# Mutating an antibody Fv against an Lrp/AsnC ligand binding domain protein

The starting design was an antibody Fv that sat across helices, loops and neighboring strands of its target, an Lrp/AsnC ligand binding domain-containing protein from a Chloroflexota bacterium. All structures and binding outcomes described here came from computation, and none was measured.

Target sequence, possibly a single domain of the protein: MATKAYVLLTTEPAKTKAIIAKMTKVPGVREANEVLGPYDVVLELEIERLEEMTDILRKSIRPVDGVLSTLTCVTMKPV

Starting design: VH: QVQLQQSGTELKKPGASVKISCKATGYSFTLYVMEWIKQRPGHGLEWIGEIRPINGKTNYNENFKGKATFTANTSSNTVYMQLSSLTSEDSAVYYCARLEADFTLGYWGQGTLVTVSA VL: DIVMTQSQKFMSTSVGDRVSVTCKASQNIDNYLAWYQEKPGQSPKTLIYSRKERASGVPDRFTGSASGTDFTLTITNVQSEDLAEYFCQQGYFDYSTFGGGTKLEIK

Here is the predicted structure of the unmutated complex.
């Protein structure tokens, strides 16, 4: 069963559009949206195993030029 | 063992269309983007575009907009590329390839030869 | 668009030699540079990713290096099975472009 997660990004302002374009290629990413507020981009992900999040963050998200910080929110198991 | 199995050789006349399949096994099909690559003899490799199977979203090289169309069937773990209005310039080997977490193409199909001749 | 230029279309070398395949990007592509090997009758295979990281199973005689927008694939102690065409590729934005390829002939 897929697990839903959200990754909140802060980004360099001049690079946000390029970052969103790249995020659409990241494994498990369903949507990438620019938002108003304390964060600049929200990623919606579906993953099959929680362990995949570490690999995605390390290889696909955090290395992207202009990504300043990430905050990962994994949804709790549905009741 | 990730495998990408493509459909066989196609012989077509100018003006026809062709649909190439790429069946994926050995991984979570909807997790990864699938890309399509064109190779003509002496012209190297050309990125056609990609499809994200989970939601069907596509991104096309501008040079292939109107030429190539991607679809995916998640119940059969298969992506398709249709090429329309075939010309001799469309004669090539076409590859599907999986985009890895580091944005390189780690797994390639065996290639599908399309030949367009009168 | 980002143009990837491999200025040498053909190179000839001998077993045991050292050869360098070059590739130039038209702008900064950070570390989103890969090298692929296509042997006759086979699909392309990833050799190098992220400019210098060897893909699994690739011999250490293949090395990648970079200086600005100039990228080099170096093959030392060339073997007869290295007969192939070599392509560079960039994936900096949401699209990819490839170099024109360099065919390596071994005599």
């Amino acid at each position: 069963m897929a697990t839903k997660a959200y990754v909140l990004l802060t980004t360099e302002p001049a690079k946000t559009k390029a970052i969103i374009a790249k995020m659409t290629k990241v494994p498990g990413v369903r949507e990438a949206n620019e938002v108003l507020g304390p964060y600049d981009v929200v990623l919606e992900l579906e993953i099959e195993r929680l362990e995949e999040m570490t690999d995605i963050l390390r290889k696909s998200i955090r290395p992207v030029d202009g990504v300043l910080s990430t905050l990962t929110c994994v949804t709790m198991k549905p009741v | 063992q990730v495998q990408l199995q493509q459909s066989g050789t196609e012989l077509k006349k100018p003006g026809a269309s062709v649909k190439i399949s790429c069946k994926a096994t050995g991984y979570s099909f909807t997790l990864y983007v699938m890309e399509w690559i064109k190779q003509r003899p002496g012209h190297g490799l050309e990125w056609i575009g990609e499809i994200r199977p989970i939601n069907g979203k596509t991104n096309y090289n501008e040079n292939f907009k109107g030429k190539a169309t991607f679809t995916a069937n998640t119940s059969s773990n298969t992506v398709y590329m249709q090429l329309s209005s075939l010309t001799s310039e469309d004669s090539a080997v076409y590859y599907c390839a999986r985009l890895e977490a580091d944005f390189t193409l780690g797994y390639w199909g065996q290639g599908t030869l399309v030949t367009v001749s009168a | 668009d980002i143009v990837m230029t491999q200025s040498q279309k053909f190179m000839s070398t001998s077993v045991g030699d050292r050869v360098s395949v070059t590739c130039k990007a038209s702008q900064n592509i950070d570390n989103y540079l890969a090298w692929y090997q296509e042997k006759p009758g086979q699909s392309p295979k990833t050799l190098i990713y992220s400019r210098k990281e060897r893909a699994s199973g690739v011999p250490d005689r293949f090395t990648g290096s970079a200086s600005g927008t100039d990228f080099t694939l170096t093959i030392t102690n060339v073997q007869s099975e290295d007969l192939a065409e070599y392509f560079c590729q960039q994936g900096y934005f949401d699209y990819s472009t490839f170099g024109g390829g360099t065919k390596l002939e071994i005599k």

Numbering runs sequentially along each chain, not by an antibody scheme. Binder residues are marked heavy or light, and all others belong to the target.

Target K25 formed salt bridges with heavy E35 and heavy E50 and lay against heavy V33, heavy L99 and heavy F103. Heavy R52 hydrogen-bonded to the nearby target backbone, while CDR-H1 and CDR-H3 covered target P27. The light chain met target A21 and K22, with light D30 near target D65. Each round was built on and compared with the reference, meaning the best design so far.

## Round 1: heavy I54Y, light Y32F

Heavy I54Y with light Y32F was expected to enhance affinity, and this design became the reference. In CDR-H2, the isoleucine had rested on target E46, whereas the tyrosine lay against R30, whose flat guanidinium group suits an aromatic ring. In CDR-L1, the ring without its hydroxyl traded target K22 for the nonpolar P63 and V64.

Light D94 gained a backbone hydrogen bond to target K25, although the heavy E35 salt bridge and hydrogen bonds to the target V26 and R30 backbone were lost. Either mutation may have supplied the benefit.

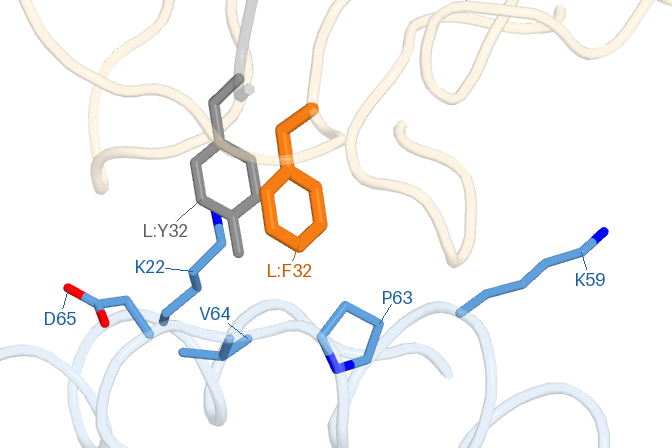
Light Y32F, with the old side chain gray, the new one orange, and target residues including K22, P63 and V64 blue. In every panel, a dashed line is a polar contact in that particular model; the text goes by what most predictions agree on, which may be fewer bonds.

## Round 2: heavy Y32R, light Y92V, light D94H

Together, heavy Y32R, light Y92V and light D94H were computed to be neutral, so the reference stayed. The arginine covered target P27 as the tyrosine had, and the histidine kept the backbone hydrogen bond to K25. The valine gave up hydrogen bonds to target K22 and D65, a loss perhaps offset because light D30 no longer sat near the like charge of D65.

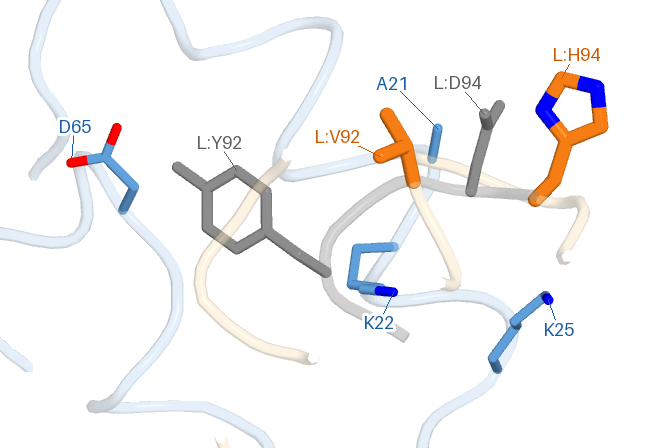
Light D94H and light Y92V beside target A21, K22, K25 and D65.

## Round 3: heavy E35D, light F93E

Little change in affinity was expected from heavy E35D and light F93E, and neither was kept. Heavy E35 only grazed target K25 in the reference, so shortening it sacrificed little. The light-chain position remained at the fringe of target K22 and K25, and its new negative charge found no salt bridge.

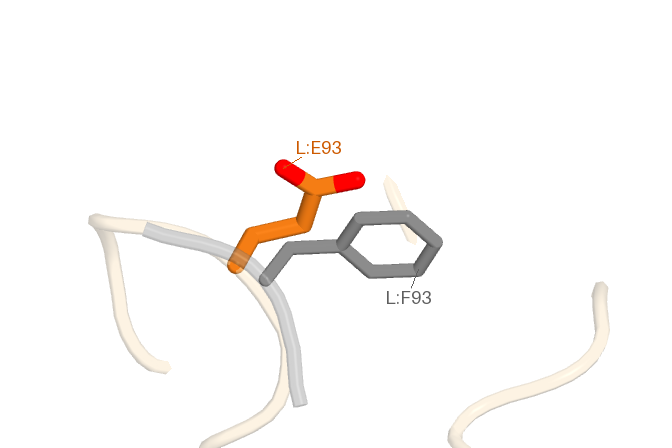
Light F93E, with no target residue near enough to be drawn.

## Round 4: heavy Y32K, heavy L99V

The design with heavy Y32K and heavy L99V was expected to be a much weaker binder and was dropped. The lysine hardly reached target P27, which also lost its contact with heavy A101. The valine still met target K25, which regained the heavy E35 salt bridge but lost its bond to light D94. Uncovering the proline is a plausible cause, though the shorter valine may also have altered how CDR-H3 sat.

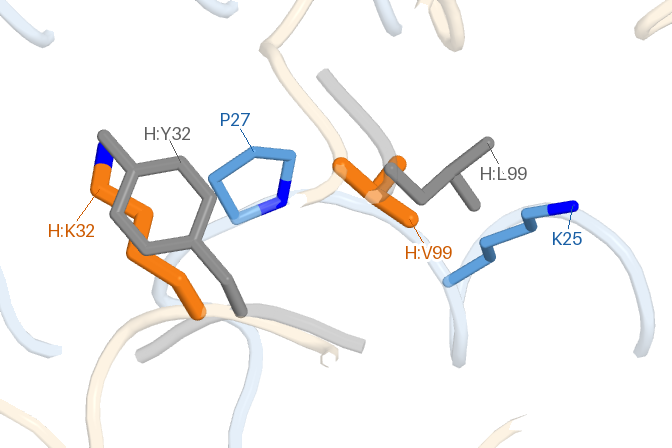
Heavy L99V and heavy Y32K with target K25 and P27.

## Round 5: heavy S28T, heavy A101L, light D30G

Heavy S28T, heavy A101L and light D30G left predicted affinity about level and were not carried forward. The threonine hydrogen-bonded to target E48, the leucine extended the alanine's contacts to D55 and I56, and the glycine removed an acid from beside D65. These changes looked helpful, and the contacts did not explain why they brought no gain.

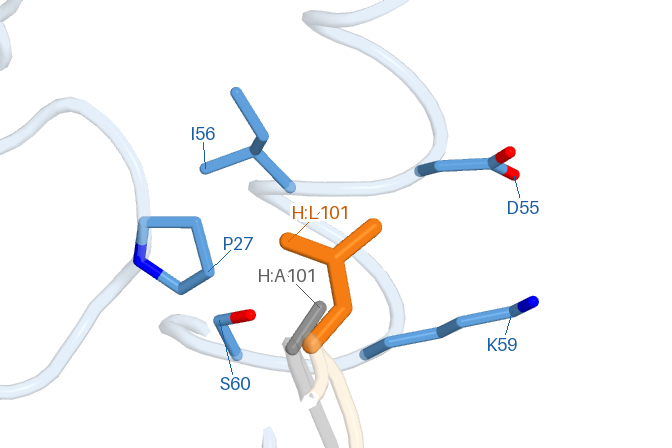
Heavy A101L among target P27, D55, I56, K59 and S60.

## Round 6: heavy D102Y, light F93P, light Y95G

Combining heavy D102Y, light F93P and light Y95G was computed to be unfavorable, and the set was discarded. The proline settled against target A21 and K22 and took over the backbone hydrogen bond to K25 from light D94. The other mutated positions were marginal to the interface before and after. Replacing aromatic residues with a rigid proline and a flexible glycine may have disturbed CDR-L3.

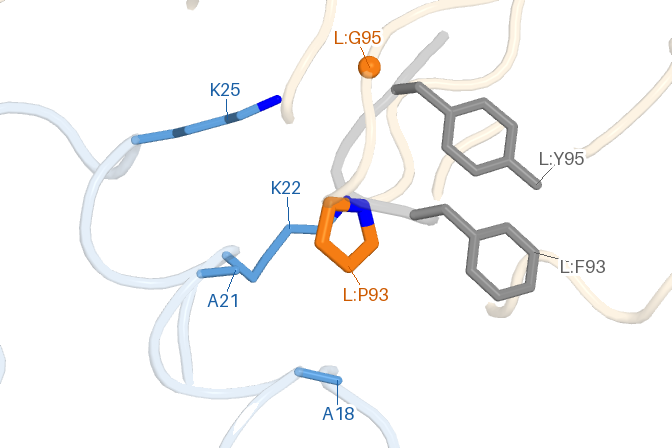
Light F93P and light Y95G near target A18, A21, K22 and K25.

## Round 7: heavy R52D, heavy F103Q, light Y95D

Heavy R52D, heavy F103Q and light Y95D were expected to reduce affinity sharply, leaving the reference in place. The short aspartate could not donate the arginine's hydrogen bonds to the target backbone at T24 and V29. The phenylalanine had nestled among target K22, K25, V26 and S60, whereas the polar glutamine merely brushed K25. Light Y95 had little contact to lose, so the heavy mutations were the likelier causes.

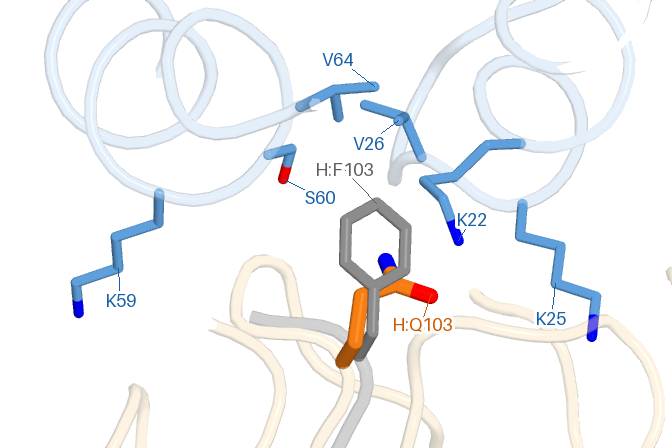
Heavy F103Q with target K22, K25, V26 and S60.

## Round 8: heavy Y54W, light Y92P, light D94G

A weaker binder was expected from heavy Y54W, light Y92P and light D94G, so none was retained. Tryptophan lay against target R30 just as tyrosine had. CDR-L3, however, lost hydrogen bonds to target K22, K25 and D65, and new packing against K22 apparently did not compensate. Proline and glycine may have reshaped a loop that bound largely through its backbone.

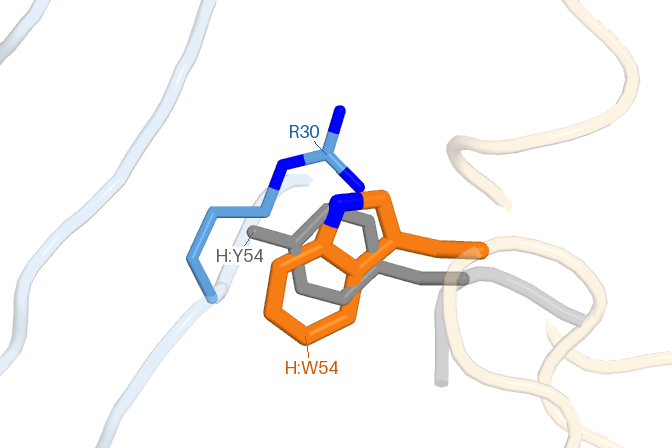
Heavy Y54W next to target R30.

## Round 9: heavy F103I, light D94N

Heavy F103I with light D94N was computed to be strongly unfavorable and was set aside. Isoleucine made no lasting contact where the ring had spanned target K22, K25, V26 and S60, probably because a shorter, branched side chain lacked the reach. The asparagine also lost the backbone hydrogen bond to target K25, so the cost could have been shared.

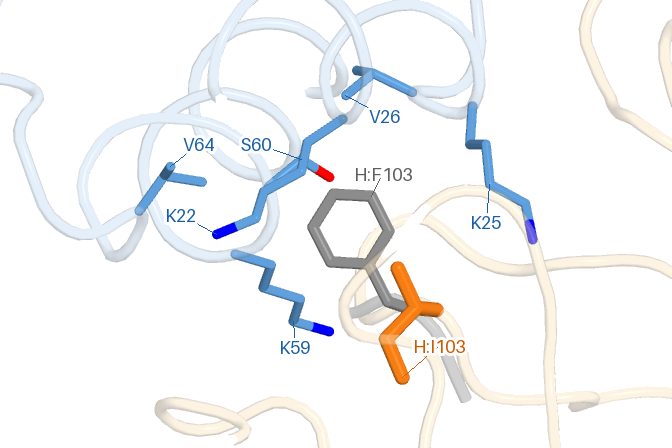
Heavy F103I with target K22, K25, V26 and S60.

## Round 10: heavy S28R, heavy D102Y, light G91A

With heavy S28R, heavy D102Y and light G91A, the design was expected to bind about as well as the reference, which it did not replace. Unlike the serine, the arginine formed a salt bridge with target E46, but it also approached the positive R30, and the effects may have cancelled. The tyrosine leaned on target K59, which the aspartate had only skimmed, and the alanine preserved the backbone hydrogen bond to K22.

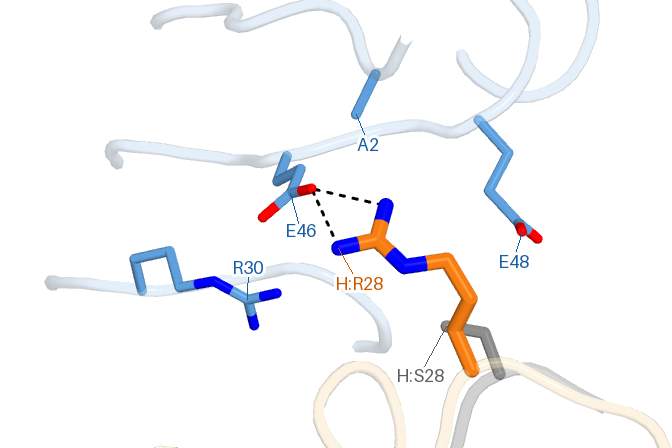
Heavy S28R near target R30, E46 and E48.

## Round 11: heavy Y54L, heavy A101P

Heavy Y54L and heavy A101P were expected to reduce affinity greatly and were not kept. The contacts offered little explanation: leucine still met target R30, proline kept the alanine's contacts with P27, K59 and S60, and the visible loss was heavy L31 leaving target E48. A missing aromatic face or strain in CDR-H3 could have been responsible.

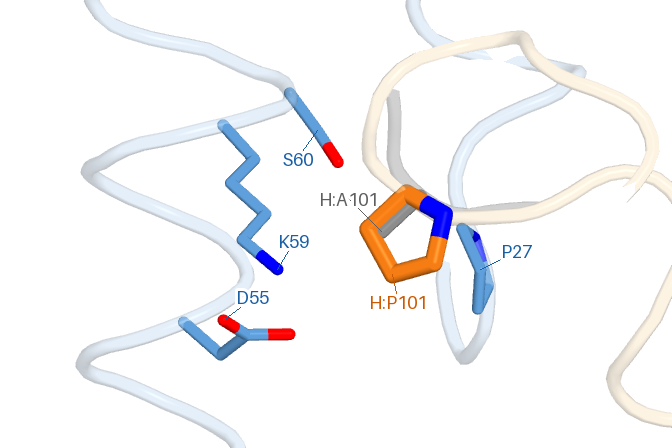
Heavy A101P with target P27, D55, K59 and S60.

## Round 12: heavy T30Y, heavy E50D, heavy F103L

The variant carrying heavy T30Y, heavy E50D and heavy F103L was expected to be a far weaker binder, and the reference stood. The tyrosine scarcely reached target E46, and the aspartate preserved the salt bridge to K25 without the glutamate's packing. Leucine held target K22 but let go of K25, V26 and S60. A looser enclosure around target K25 probably contributed, even with its charge still paired.

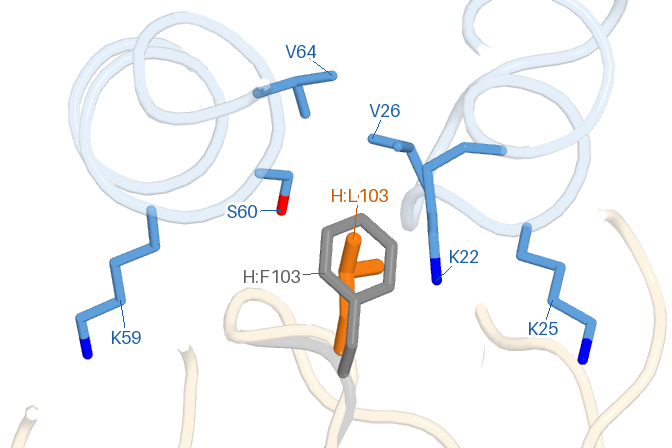
Heavy F103L beside target K22, K25, V26 and S60.

## Round 13: heavy L31I, light F32L

Heavy L31I plus light F32L was computed to make little difference and was not adopted. The isoleucine kept the main-chain hydrogen bond with target G28 and added contact with P27. On the light chain, leucine lost the ring's hold on target P63 and V64. A gain may have balanced a loss, or both may have been minor.

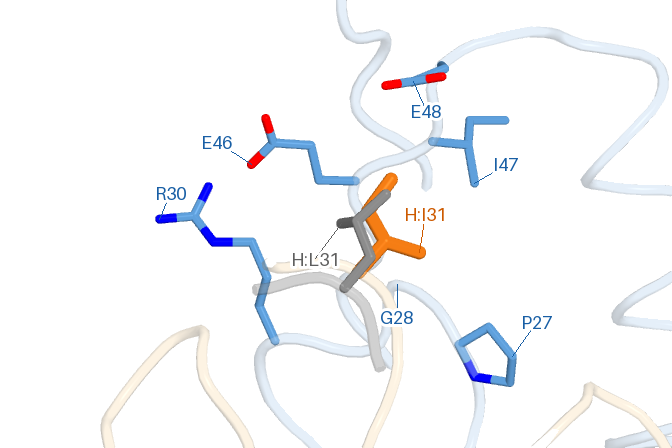
Heavy L31I with target P27, G28 and E48.

## Round 14: heavy L31I, heavy Y32F, heavy Y54T

Reduced affinity was expected for heavy L31I, heavy Y32F and heavy Y54T, so the reference was unchanged. Both mutated CDR-H1 residues lay against target P27, and the bond to G28 survived, though packing on E48 did not. The small threonine lost most of the tyrosine's contact with target R30, which made it the likeliest cause, although it was not tested alone.

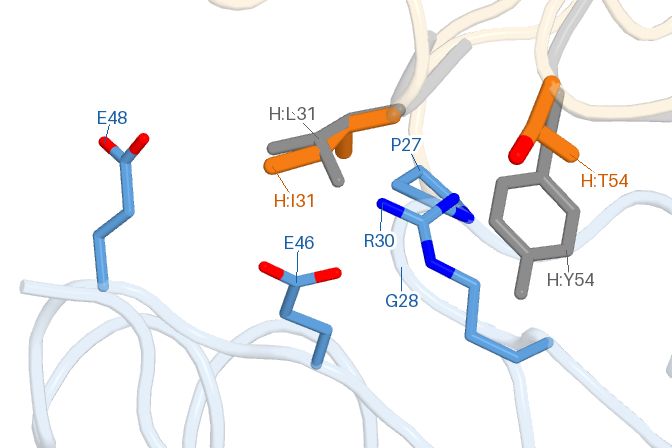
Heavy L31I and heavy Y54T near target P27, G28, R30 and E48.

## Round 15: heavy Y32D, heavy F103L

Pairing heavy Y32D with heavy F103L was computed to be highly unfavorable, and both were dropped. Aspartate, a poor partner for a nonpolar proline ring, lost the tyrosine's contact with target P27. Leucine again covered only part of the phenylalanine's site, this time target S60. Contacts gained elsewhere, including heavy L99 against target P27, apparently could not make up the difference.

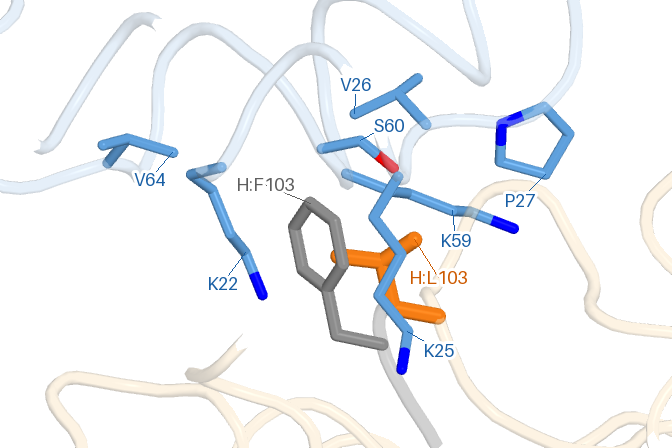
Heavy F103L with target K22, K25, V26, P27 and S60.

## Round 16: heavy L31K, light D30R

The design with heavy L31K and light D30R was expected to be a stronger binder and became the reference. The lysine left target E48 but kept the main-chain bond with G28, lay along P27 and G28, and formed a salt bridge with E52. The arginine replaced a like-charge encounter with target D65 with packing and a salt bridge.

Simply removing the light-chain acid had brought no gain in the round 5 combination, which suggests that forming charge pairs mattered. The share of each mutation was not resolved.

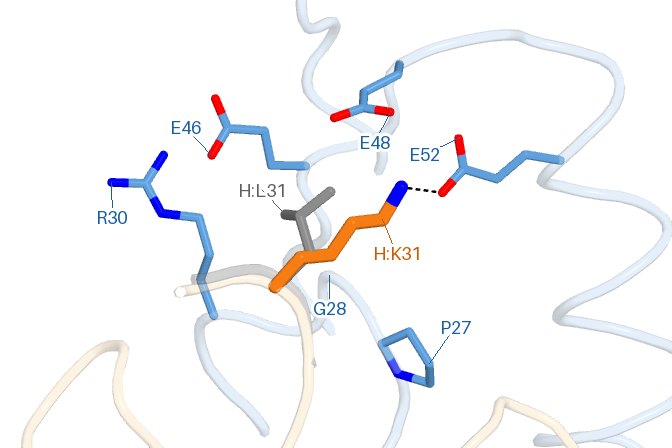
Heavy L31K with target P27, G28, E48 and E52.

## Round 17: heavy F103I, light N31G

Against the updated reference, heavy F103I and light N31G were expected to reduce affinity, and neither was kept. As in round 9, isoleucine lost the ring's contacts with target K22, K25, V26 and S60. The asparagine had only grazed target P63, but neighboring light-chain residues lost packing on V64 and hydrogen bonds to K22 and D65, so the glycine may have contributed too.

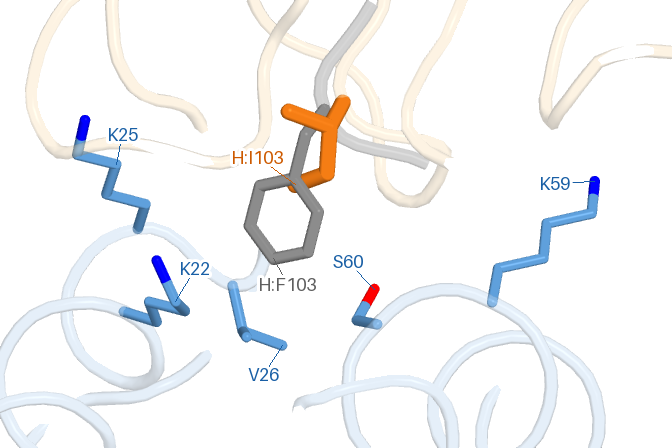
Heavy F103I near target K22, K25, V26, K59 and S60.

## Round 18: heavy D102A, heavy L105F, light R51A

Heavy D102A, heavy L105F and light R51A were computed to be favorable, and all were carried forward. The first gave up most of the aspartate's packing on target K59, and the other positions had no lasting target contact before or after. Elsewhere, light R30 gained a hydrogen bond to the target P63 backbone and light F93 a backbone bond to K22, while heavy A101 lost its bond to S60. The direct contacts did not explain the benefit, which may have come from a shift in how the loops sat.

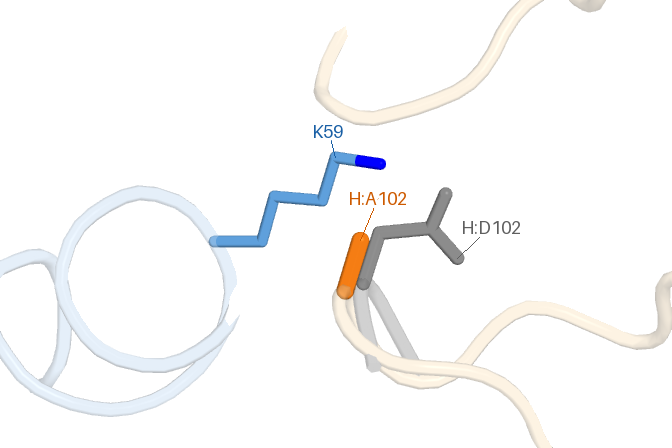
Heavy D102A beside target K59.

## The final design

The round 18 design was the best overall and was expected to be a much stronger binder than the start. It carried L31K, I54Y, D102A and L105F on the heavy chain, and D30R, Y32F and R51A on the light chain.

Final design: VH: QVQLQQSGTELKKPGASVKISCKATGYSFTKYVMEWIKQRPGHGLEWIGEIRPYNGKTNYNENFKGKATFTANTSSNTVYMQLSSLTSEDSAVYYCARLEAAFTFGYWGQGTLVTVSA VL: DIVMTQSQKFMSTSVGDRVSVTCKASQNIRNFLAWYQEKPGQSPKTLIYSAKERASGVPDRFTGSASGTDFTLTITNVQSEDLAEYFCQQGYFDYSTFGGGTKLEIK

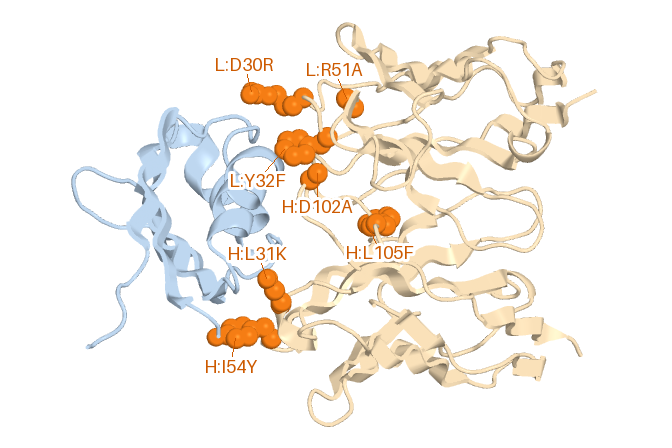
The final complex, with the target pale blue, the binder pale orange and side chains that differ from the start as orange spheres.

## What this target wants from a binder

The predictions favored phenylalanine at heavy 103, spanning target K22, K25, V26 and S60. Every design with glutamine, isoleucine or leucine there was computed to be unfavorable, although each carried other mutations. In the favored designs, heavy E50 paired with the charge of target K25, heavy V33 and heavy L99 lay against it, and heavy R52 bonded to the adjacent target backbone. Tyrosine at heavy 54 suited target R30, and heavy 32 and heavy 101 did best with side chains that kept P27 covered.

Around that center, the predictions favored long, positive side chains facing target acids: lysine at heavy 31 for E52 and arginine at light 30 for D65. Phenylalanine at light 32 met target P63 and V64, though leucine was tolerated in one combination, and CDR-L3 held K22 and K25 through backbone hydrogen bonds.

The predictions argued against shrinking heavy F103 or heavy Y54, uncovering target P27, and combinations that reversed the charge of heavy R52 or put proline and glycine into CDR-L3. Extra contacts from heavy 28 or a larger side chain at heavy 101 brought no computed gain in the combinations tried.